The target is 3-hydroxyacyl-[acyl-carrier-protein] dehydratase from Micromonosporaceae.

Target sequence: MVGVRLDFPQLRRTLPHGPGMLLLDRVEELRPGVGLTAVKTVSGIEPCYAGLDPADGVEAYAYPSCLLLESFGQAAAVLWLHSAGATRPDEVLMLAAARDCEFVGRAYPGDVVRHVVELEHRSDGAAFVTGRSSVGSRPIATYGSLTAVVRPRTALPARPDGT

Starting nanobody (VHH), numbered sequentially along the chain: QVQLVESGGGLVQAGGSLRLSCVVSGSYLVALNQGWYRQAPGKQRELVAAIFEGDQTYYVDSVKGRFTISKDNAKKTVYLQMNSLKPEDTADYFCNLFYNDGSNRPVWGQGTQVTVSS

Backbone model:
């Protein structure tokens, strides 16, 4: 089974542009309409750590679960966009519901998070995904059911760069 | 706005061949992927083949070895060569392209009908 790889410049061209909001570094395998494996490297200089004291220990540097979920959601959006997800120029995929999500481990600066996304099915205006996130062989999250809906881009708040 | 016009469909006997063309109009430089899709009556539109930057290609299993996607950037045209056609390939065929600016992504065109008879 052979999938397509995407590098960081391709991800920037796939996802909506936003300074500091892209939480993926590459795609290792894209199978349009089926699934995707994507990578997020965790850096000690990420904005989520900006308020920490140099004396803080490693546990203060756990990557926040909300950002991990956002990173996974971006991977799902990449899969959707490259799978003929948008049928009109102004459509975007938005997370509408999440069920059975478990955060069973943590990632830290220097870790490579790998997201595995599976597209369970699509219907008019919605996509249903499941998946998991890991560091090496160690699971850190499972996503039992995520529902994403297609919305007009005009339903989103304006981005700082005007789109 | 980018527009897509598909052509090359028709009625063909099983085992036959067709070449679909998708002419892209508009002032766009580079597509992130270019793909052919099909929709049979009562079914959702599904990807058939895609070509990405750097000439990576992807085909669904049901058409691997039979269909070939290609592009000619000078003519702004994407092709789907369909060989060894089967009745289950009967569908409306559509092309699409993805660009990094969602406001300029093309709408789907009218498509081109492929009917494969036994």

Every structure and every statement about binding here comes from a computed prediction of the interface, not from measurement.

## Mutant 1: position 52

The starting nanobody has no reliably modelled placement on the target, so Phe52 in its CDR2 has no known partners. What does the larger ring of p.Phe52Trp do?

Prediction: The mutant underperforms the starting design in silico. Its placement is also uncertain, so no contact explains the drop.

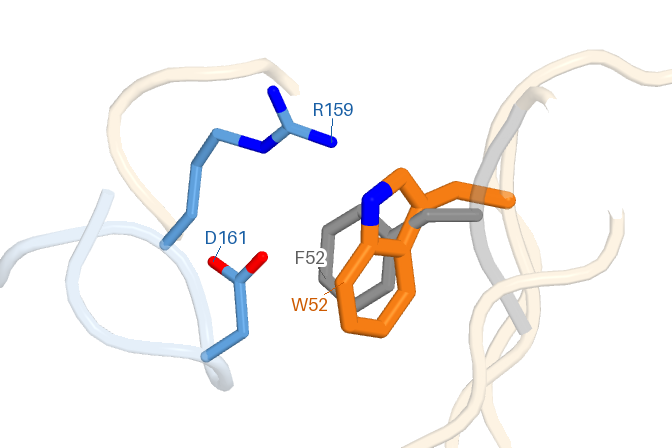
p.Phe52Trp near target Arg159 and Asp161, with the old binder overlaid on the new pose, the old side chain gray, the new one orange and target residues blue. The close-ups each come from a single predicted structure, whose polar contacts are dashed; the discussion ignores those that don't recur across predictions.

## Mutant 2: position 58

Tyr58, also in CDR2, has no assignable contacts either. How does a positive charge fare here, with p.Tyr58Arg?

Prediction: Predicted affinity is lower than at the start, and the binding site remains unresolved.

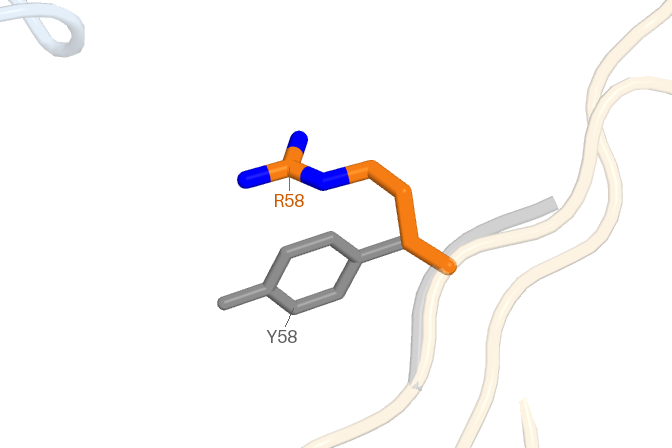
p.Tyr58Arg, with the old binder overlaid on the new pose and no target residue close enough to draw.

## Mutant 3: position 58

What happens when the same tyrosine gives way to a short, negatively charged side chain, with p.Tyr58Asp?

Prediction: This mutant is predicted to bind more weakly than the starting design, again without a trustworthy pose. Since both charges do worse, the neutral aromatic ring may be useful.

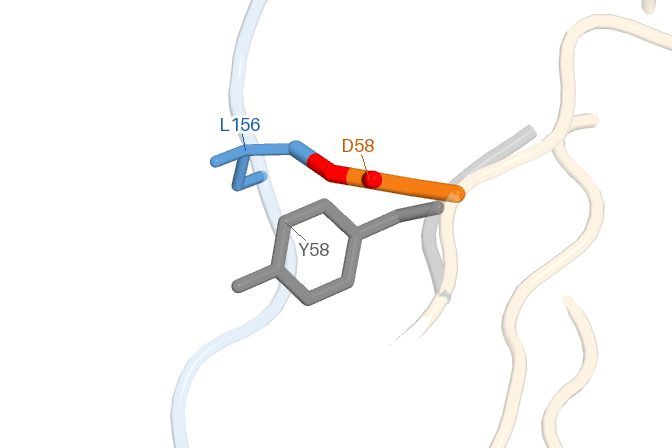
p.Tyr58Asp near target Leu156, with the old binder overlaid on the new pose.

## Mutant 4: position 105

Arg105 lies in CDR3, with no established target partner. What comes of trading its charge for a hydrophobic ring, with p.Arg105Phe?

Prediction: The starting design outperforms it in silico. The modelled complex is too uncertain to show why.

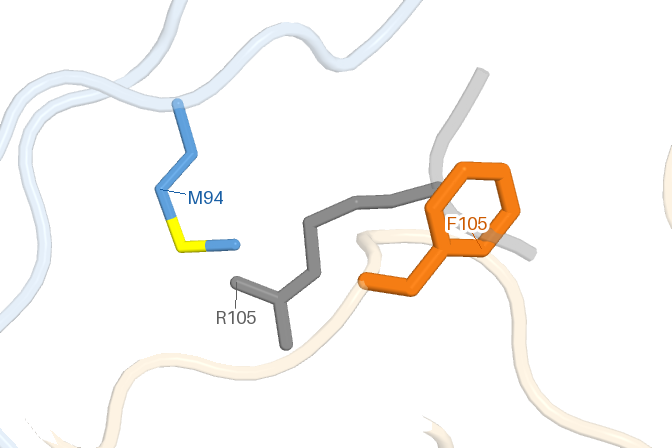
p.Arg105Phe near target Met94, with the old binder overlaid on the new pose.

## Mutant 5: position 105

How does p.Arg105Gln compare, removing the same charge while keeping a polar side chain?

Prediction: Predicted affinity is lower than at the start, and the placement stays in doubt. Both replacements lose arginine's charge and reach, either of which might matter.

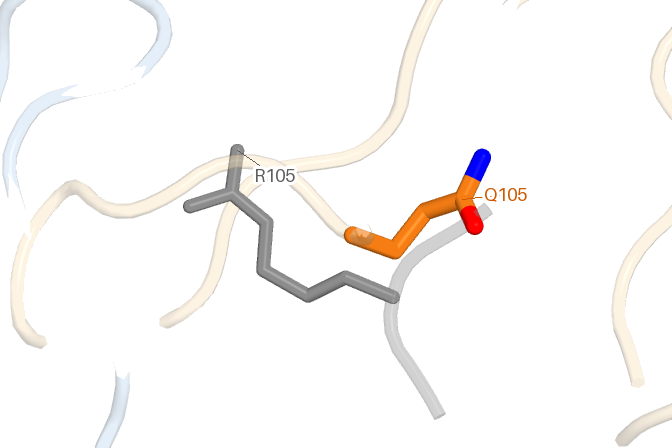
p.Arg105Gln, with the old binder overlaid on the new pose and no target residue close enough to draw.

## Mutant 6: position 52

Phe52 still has no defined contacts. What is the effect of a smaller, non-aromatic hydrophobic residue, with p.Phe52Leu?

Prediction: The mutant is predicted to bind more weakly than the starting design, with no dependable pose. As tryptophan also does worse, phenylalanine's size and shape may suit this position.

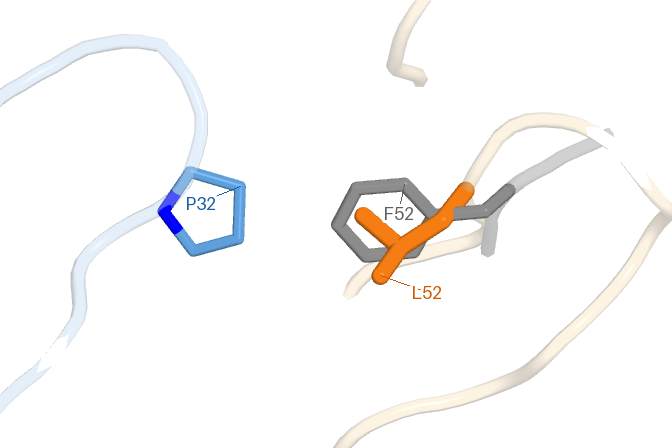
p.Phe52Leu near target Pro32, with the old binder overlaid on the new pose.

## Mutant 7: position 56

The partners of Gln56 in CDR2 are likewise unknown. What follows when p.Gln56Tyr replaces its flexible amide with an aromatic side chain?

Prediction: It underperforms the starting design in silico. No reliable interface emerges to suggest a cause.

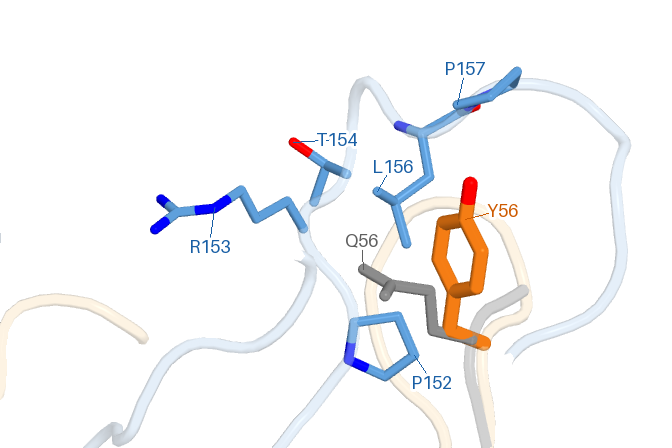
p.Gln56Tyr near target Pro152, Arg153, Thr154, Leu156 and Pro157, with the old binder overlaid on the new pose.

## Mutant 8: position 103

Ser103 is a small polar CDR3 residue without assignable contacts. How does the bulkier, nonpolar p.Ser103Leu perform?

Prediction: Predicted affinity is lower, so the starting sequence remains the best design so far. The pose is still unsettled and offers no explanation.

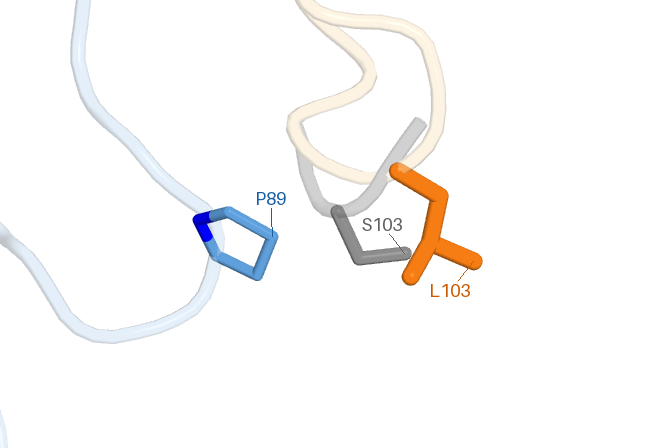
p.Ser103Leu near target Pro89.

## Mutant 9: position 57

Thr57 in CDR2 has no known partner. What does p.Thr57Ile do, keeping the branched shape but removing the hydroxyl?

Prediction: The mutant is predicted to bind far more tightly and becomes the best design so far. Ile57 makes no consistent contact with the target, so direct interactions do not explain the gain. Isoleucine favors extended backbones and may help position the neighboring CDR2 residues. The substitution is carried forward.

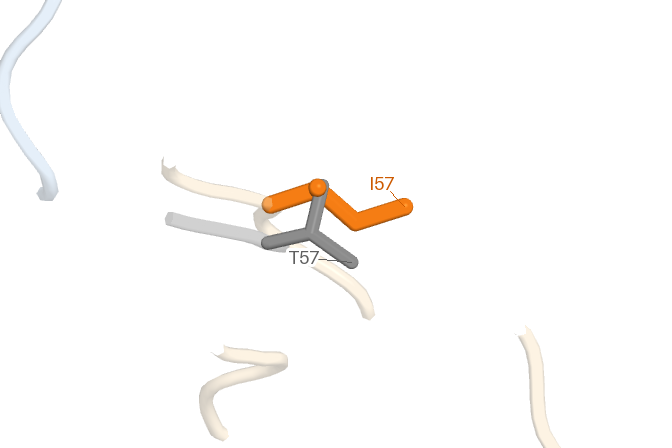
p.Thr57Ile, with no target residue close enough to draw.

## Mutant 10: position 33

In the design carrying Ile57, Asn33 of CDR1 hydrogen-bonds to target His82. What happens when p.Asn33Gln lengthens the side chain by one carbon?

Prediction: Predicted affinity is much higher, and Gln33 is kept alongside Ile57. The glutamine retains the hydrogen bond, adds bonding to the backbone of His82 and rests against that residue. Binder Pro106 also comes into contact with target Arg88. The extra reach probably lets the amide engage the histidine more fully.

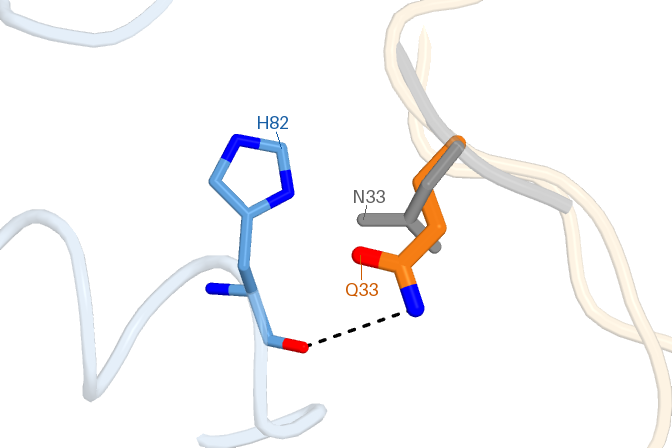
p.Asn33Gln beside target His82.

## Mutant 11: position 104

Asn104 in CDR3 hydrogen-bonds to the backbone of target Thr14. How does p.Asn104Leu fare, with a side chain of similar size that cannot hydrogen-bond?

Prediction: It outperforms the best design so far in silico, and Leu104 joins Gln33 and Ile57. The leucine lies against target Leu81, while its backbone hydrogen-bonds to target Asp90, including that residue's main chain.

The framework adjusts too. Binder Tyr37 gains a hydrogen bond to the backbone of target His82, and binder Arg45 gains bonds with target Gly85 and Arg122. Binder Gln33 loses its bond to the His82 backbone, and binder Tyr37 and Phe52 lose contact with target Ala84 and Pro32, respectively. A hydrophobic fit against Leu81 plausibly seats CDR3 where its backbone can pair with Asp90.

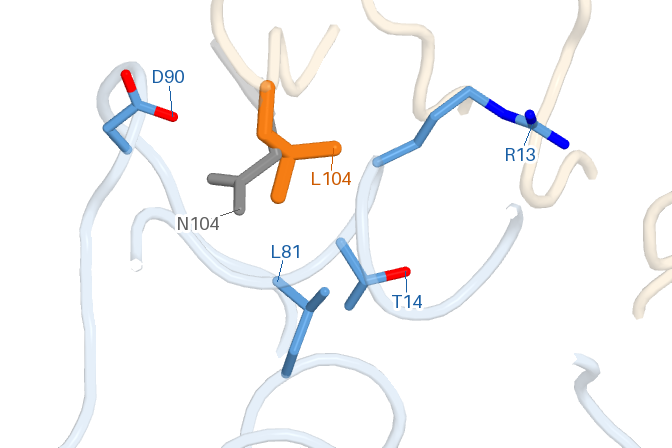
p.Asn104Leu among target Arg13, Thr14, Leu81 and Asp90.

## Mutant 12: position 33

Gln33 touches target His82 and hydrogen-bonds to it. What does p.Gln33Glu do, keeping the shape but adding a negative charge?

Prediction: The mutant is predicted to bind far more weakly than the best design so far. The pose shifts, and Glu33 meets target Cys66 instead. Binder Arg45 loses its bonds to the backbone of target Ala84 and Gly85, and binder Glu53 leaves target Gln10. The His82 site probably prefers a neutral amide, which can donate hydrogen bonds and costs less to bury than a carboxylate.

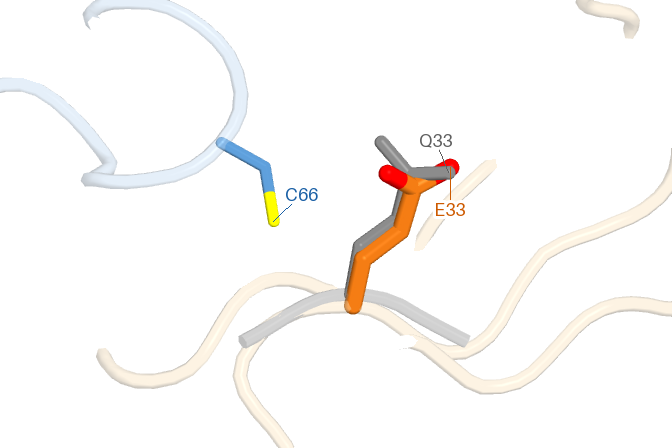
p.Gln33Glu near target Cys66, with the old binder overlaid on the new pose.

## Mutant 13: position 106

Pro106 in CDR3 lies along the target loop at Ala86, Thr87 and Arg88. What is the effect of a polar aromatic ring, with p.Pro106His?

Prediction: Predicted affinity is much lower than for the best design so far. His106 exchanges those partners for contact with target Ala84 and a hydrogen bond to the backbone of target Leu81. Binder Phe52, Glu53 and Leu104 pick up contacts, but around target His82 and Ala84, Gln33 loses its close fit and Tyr37 and Arg45 lose hydrogen bonds. Proline's compact, rigid ring may be what keeps CDR3 aligned with the loop.

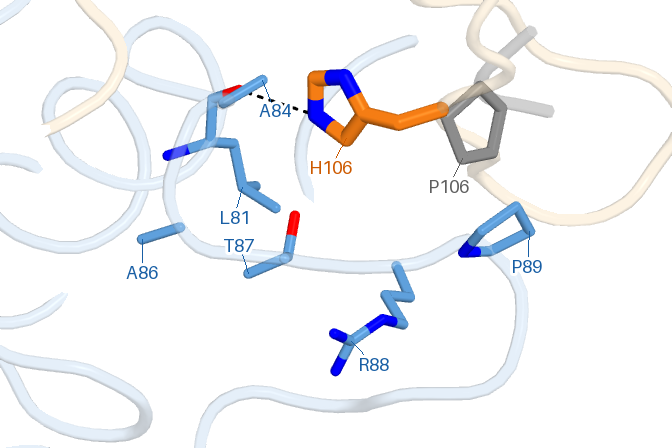
p.Pro106His among target Leu81, Ala84 and the stretch from Ala86 to Pro89.

## Mutant 14: position 104

Leu104 touches target Leu81, and its backbone bonds to target Asp90. How does a larger hydrophobic residue compare, with p.Leu104Phe?

Prediction: The mutant underperforms the best design so far by a wide margin in silico. Phe104 still meets Leu81 and also reaches target Thr14, but the Asp90 bonds disappear. Binder Gln33, Tyr37 and Arg45 lose interactions with target His82 and Ala84, although Tyr37, Phe52 and Glu53 gain others. The ring seems too bulky to let the backbone pair with Asp90.

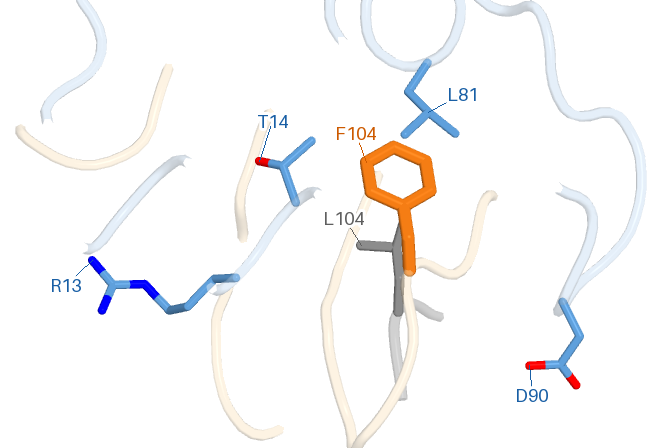
p.Leu104Phe among target Arg13, Thr14, Leu81 and Asp90.

## Mutant 15: position 53

Glu53 in CDR2 forms a salt bridge with target Arg13 and touches target Gln10. What happens with the large, uncharged ring of p.Glu53Trp?

Prediction: It is predicted to bind much more weakly than the best design so far. The nanobody adopts a different pose, with Trp53 against target Leu69 and Leu95. Losing the charge pair and adding bulk beside polar residues probably both disfavor the previous arrangement.

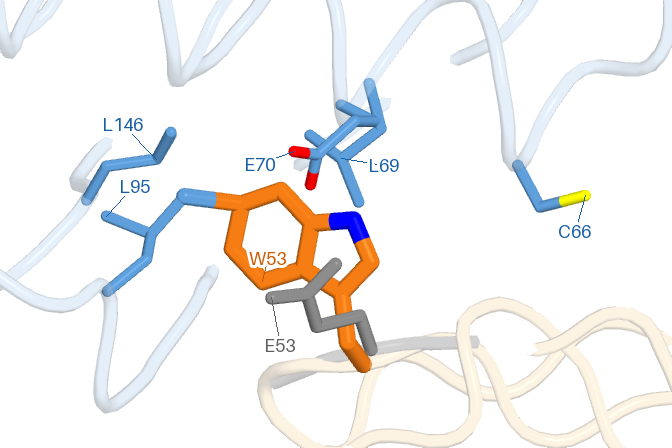
p.Glu53Trp near target Cys66, Leu69, Glu70, Leu95 and Leu146, with the old binder overlaid on the new pose.

## Mutant 16: position 106

Pro106 contacts target Ala86, Thr87 and Arg88. How does a nonpolar aromatic ring fare here, with p.Pro106Phe?

Prediction: Predicted affinity is far lower than for the best design so far. Phe106 keeps Ala86 but trades Thr87 and Arg88 for target Leu81 and Gly85. Binder Leu104 gains contact with target Thr14, while binder Tyr37 loses its bond to target His82, and binder Phe98 and Arg105 part from target Gly85 and Pro89, respectively. Polar and nonpolar rings both do poorly, suggesting that proline's size or backbone constraint matters.

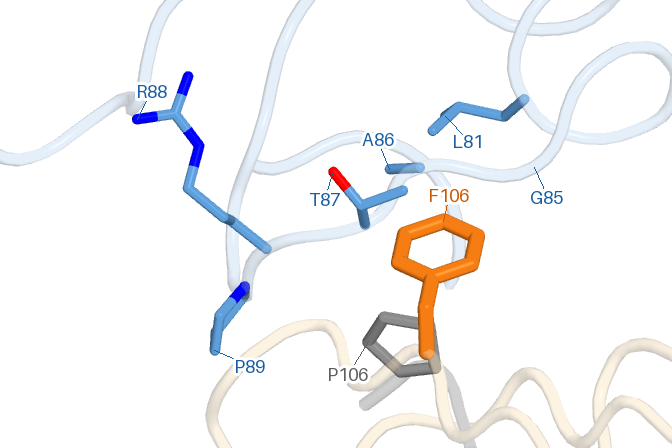
p.Pro106Phe among target Leu81 and the stretch from Gly85 to Pro89.

## What the predictions favor

The best design overall is mutant 11, carrying p.Asn33Gln, p.Thr57Ile and p.Asn104Leu. It is predicted to bind far more tightly than the starting nanobody, and its interface is modelled with confidence.

Final sequence: QVQLVESGGGLVQAGGSLRLSCVVSGSYLVALQQGWYRQAPGKQRELVAAIFEGDQIYYVDSVKGRFTISKDNAKKTVYLQMNSLKPEDTADYFCNLFYNDGSLRPVWGQGTQVTVSS

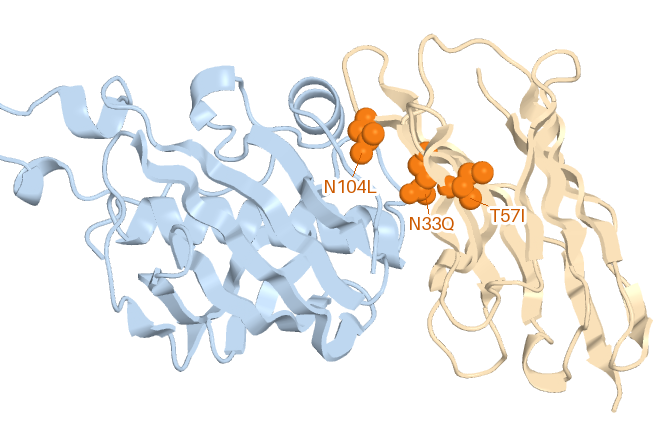
The final complex, with the target pale blue, the binder pale orange and the side chains that differ from the start as orange spheres.

The modelled interface centers on the target helix around Leu81 and His82 and the loop running on to Asp90. Here the predictions favor a neutral amide with glutamine's reach at binder position 33, a medium-sized hydrophobic leucine at 104 and a compact proline at 106. Binder Phe98 covers target Leu81, His82 and Gly85, while framework Tyr37, Arg45 and Trp108 hydrogen-bond to the target backbone along this stretch.

Elsewhere, they favor an acidic residue at binder position 53, facing target Arg13, and isoleucine at 57, apparently for indirect support. Binder Asp61 also forms a salt bridge with target Arg31, though no substitution tests it.

Several retained binder residues have partners in the final model. Phe52 meets target Val4, Leu30 and His82, Gln56 hydrogen-bonds to the backbone of Arg5, and Tyr58 rests on Arg31 and Pro32. Ser103 hydrogen-bonds to target Asp90, and Arg105 touches Pro89. Keeping them is favored, but on weaker evidence, because their substitutions are compared only in designs of uncertain placement.

The predictions argue most strongly against a negative charge at binder position 33, tryptophan at 53 and aromatic rings at 104 or 106. Each makes new contacts, but at the apparent cost of the arrangement around target His82 and the loop beyond it, or of the pose altogether.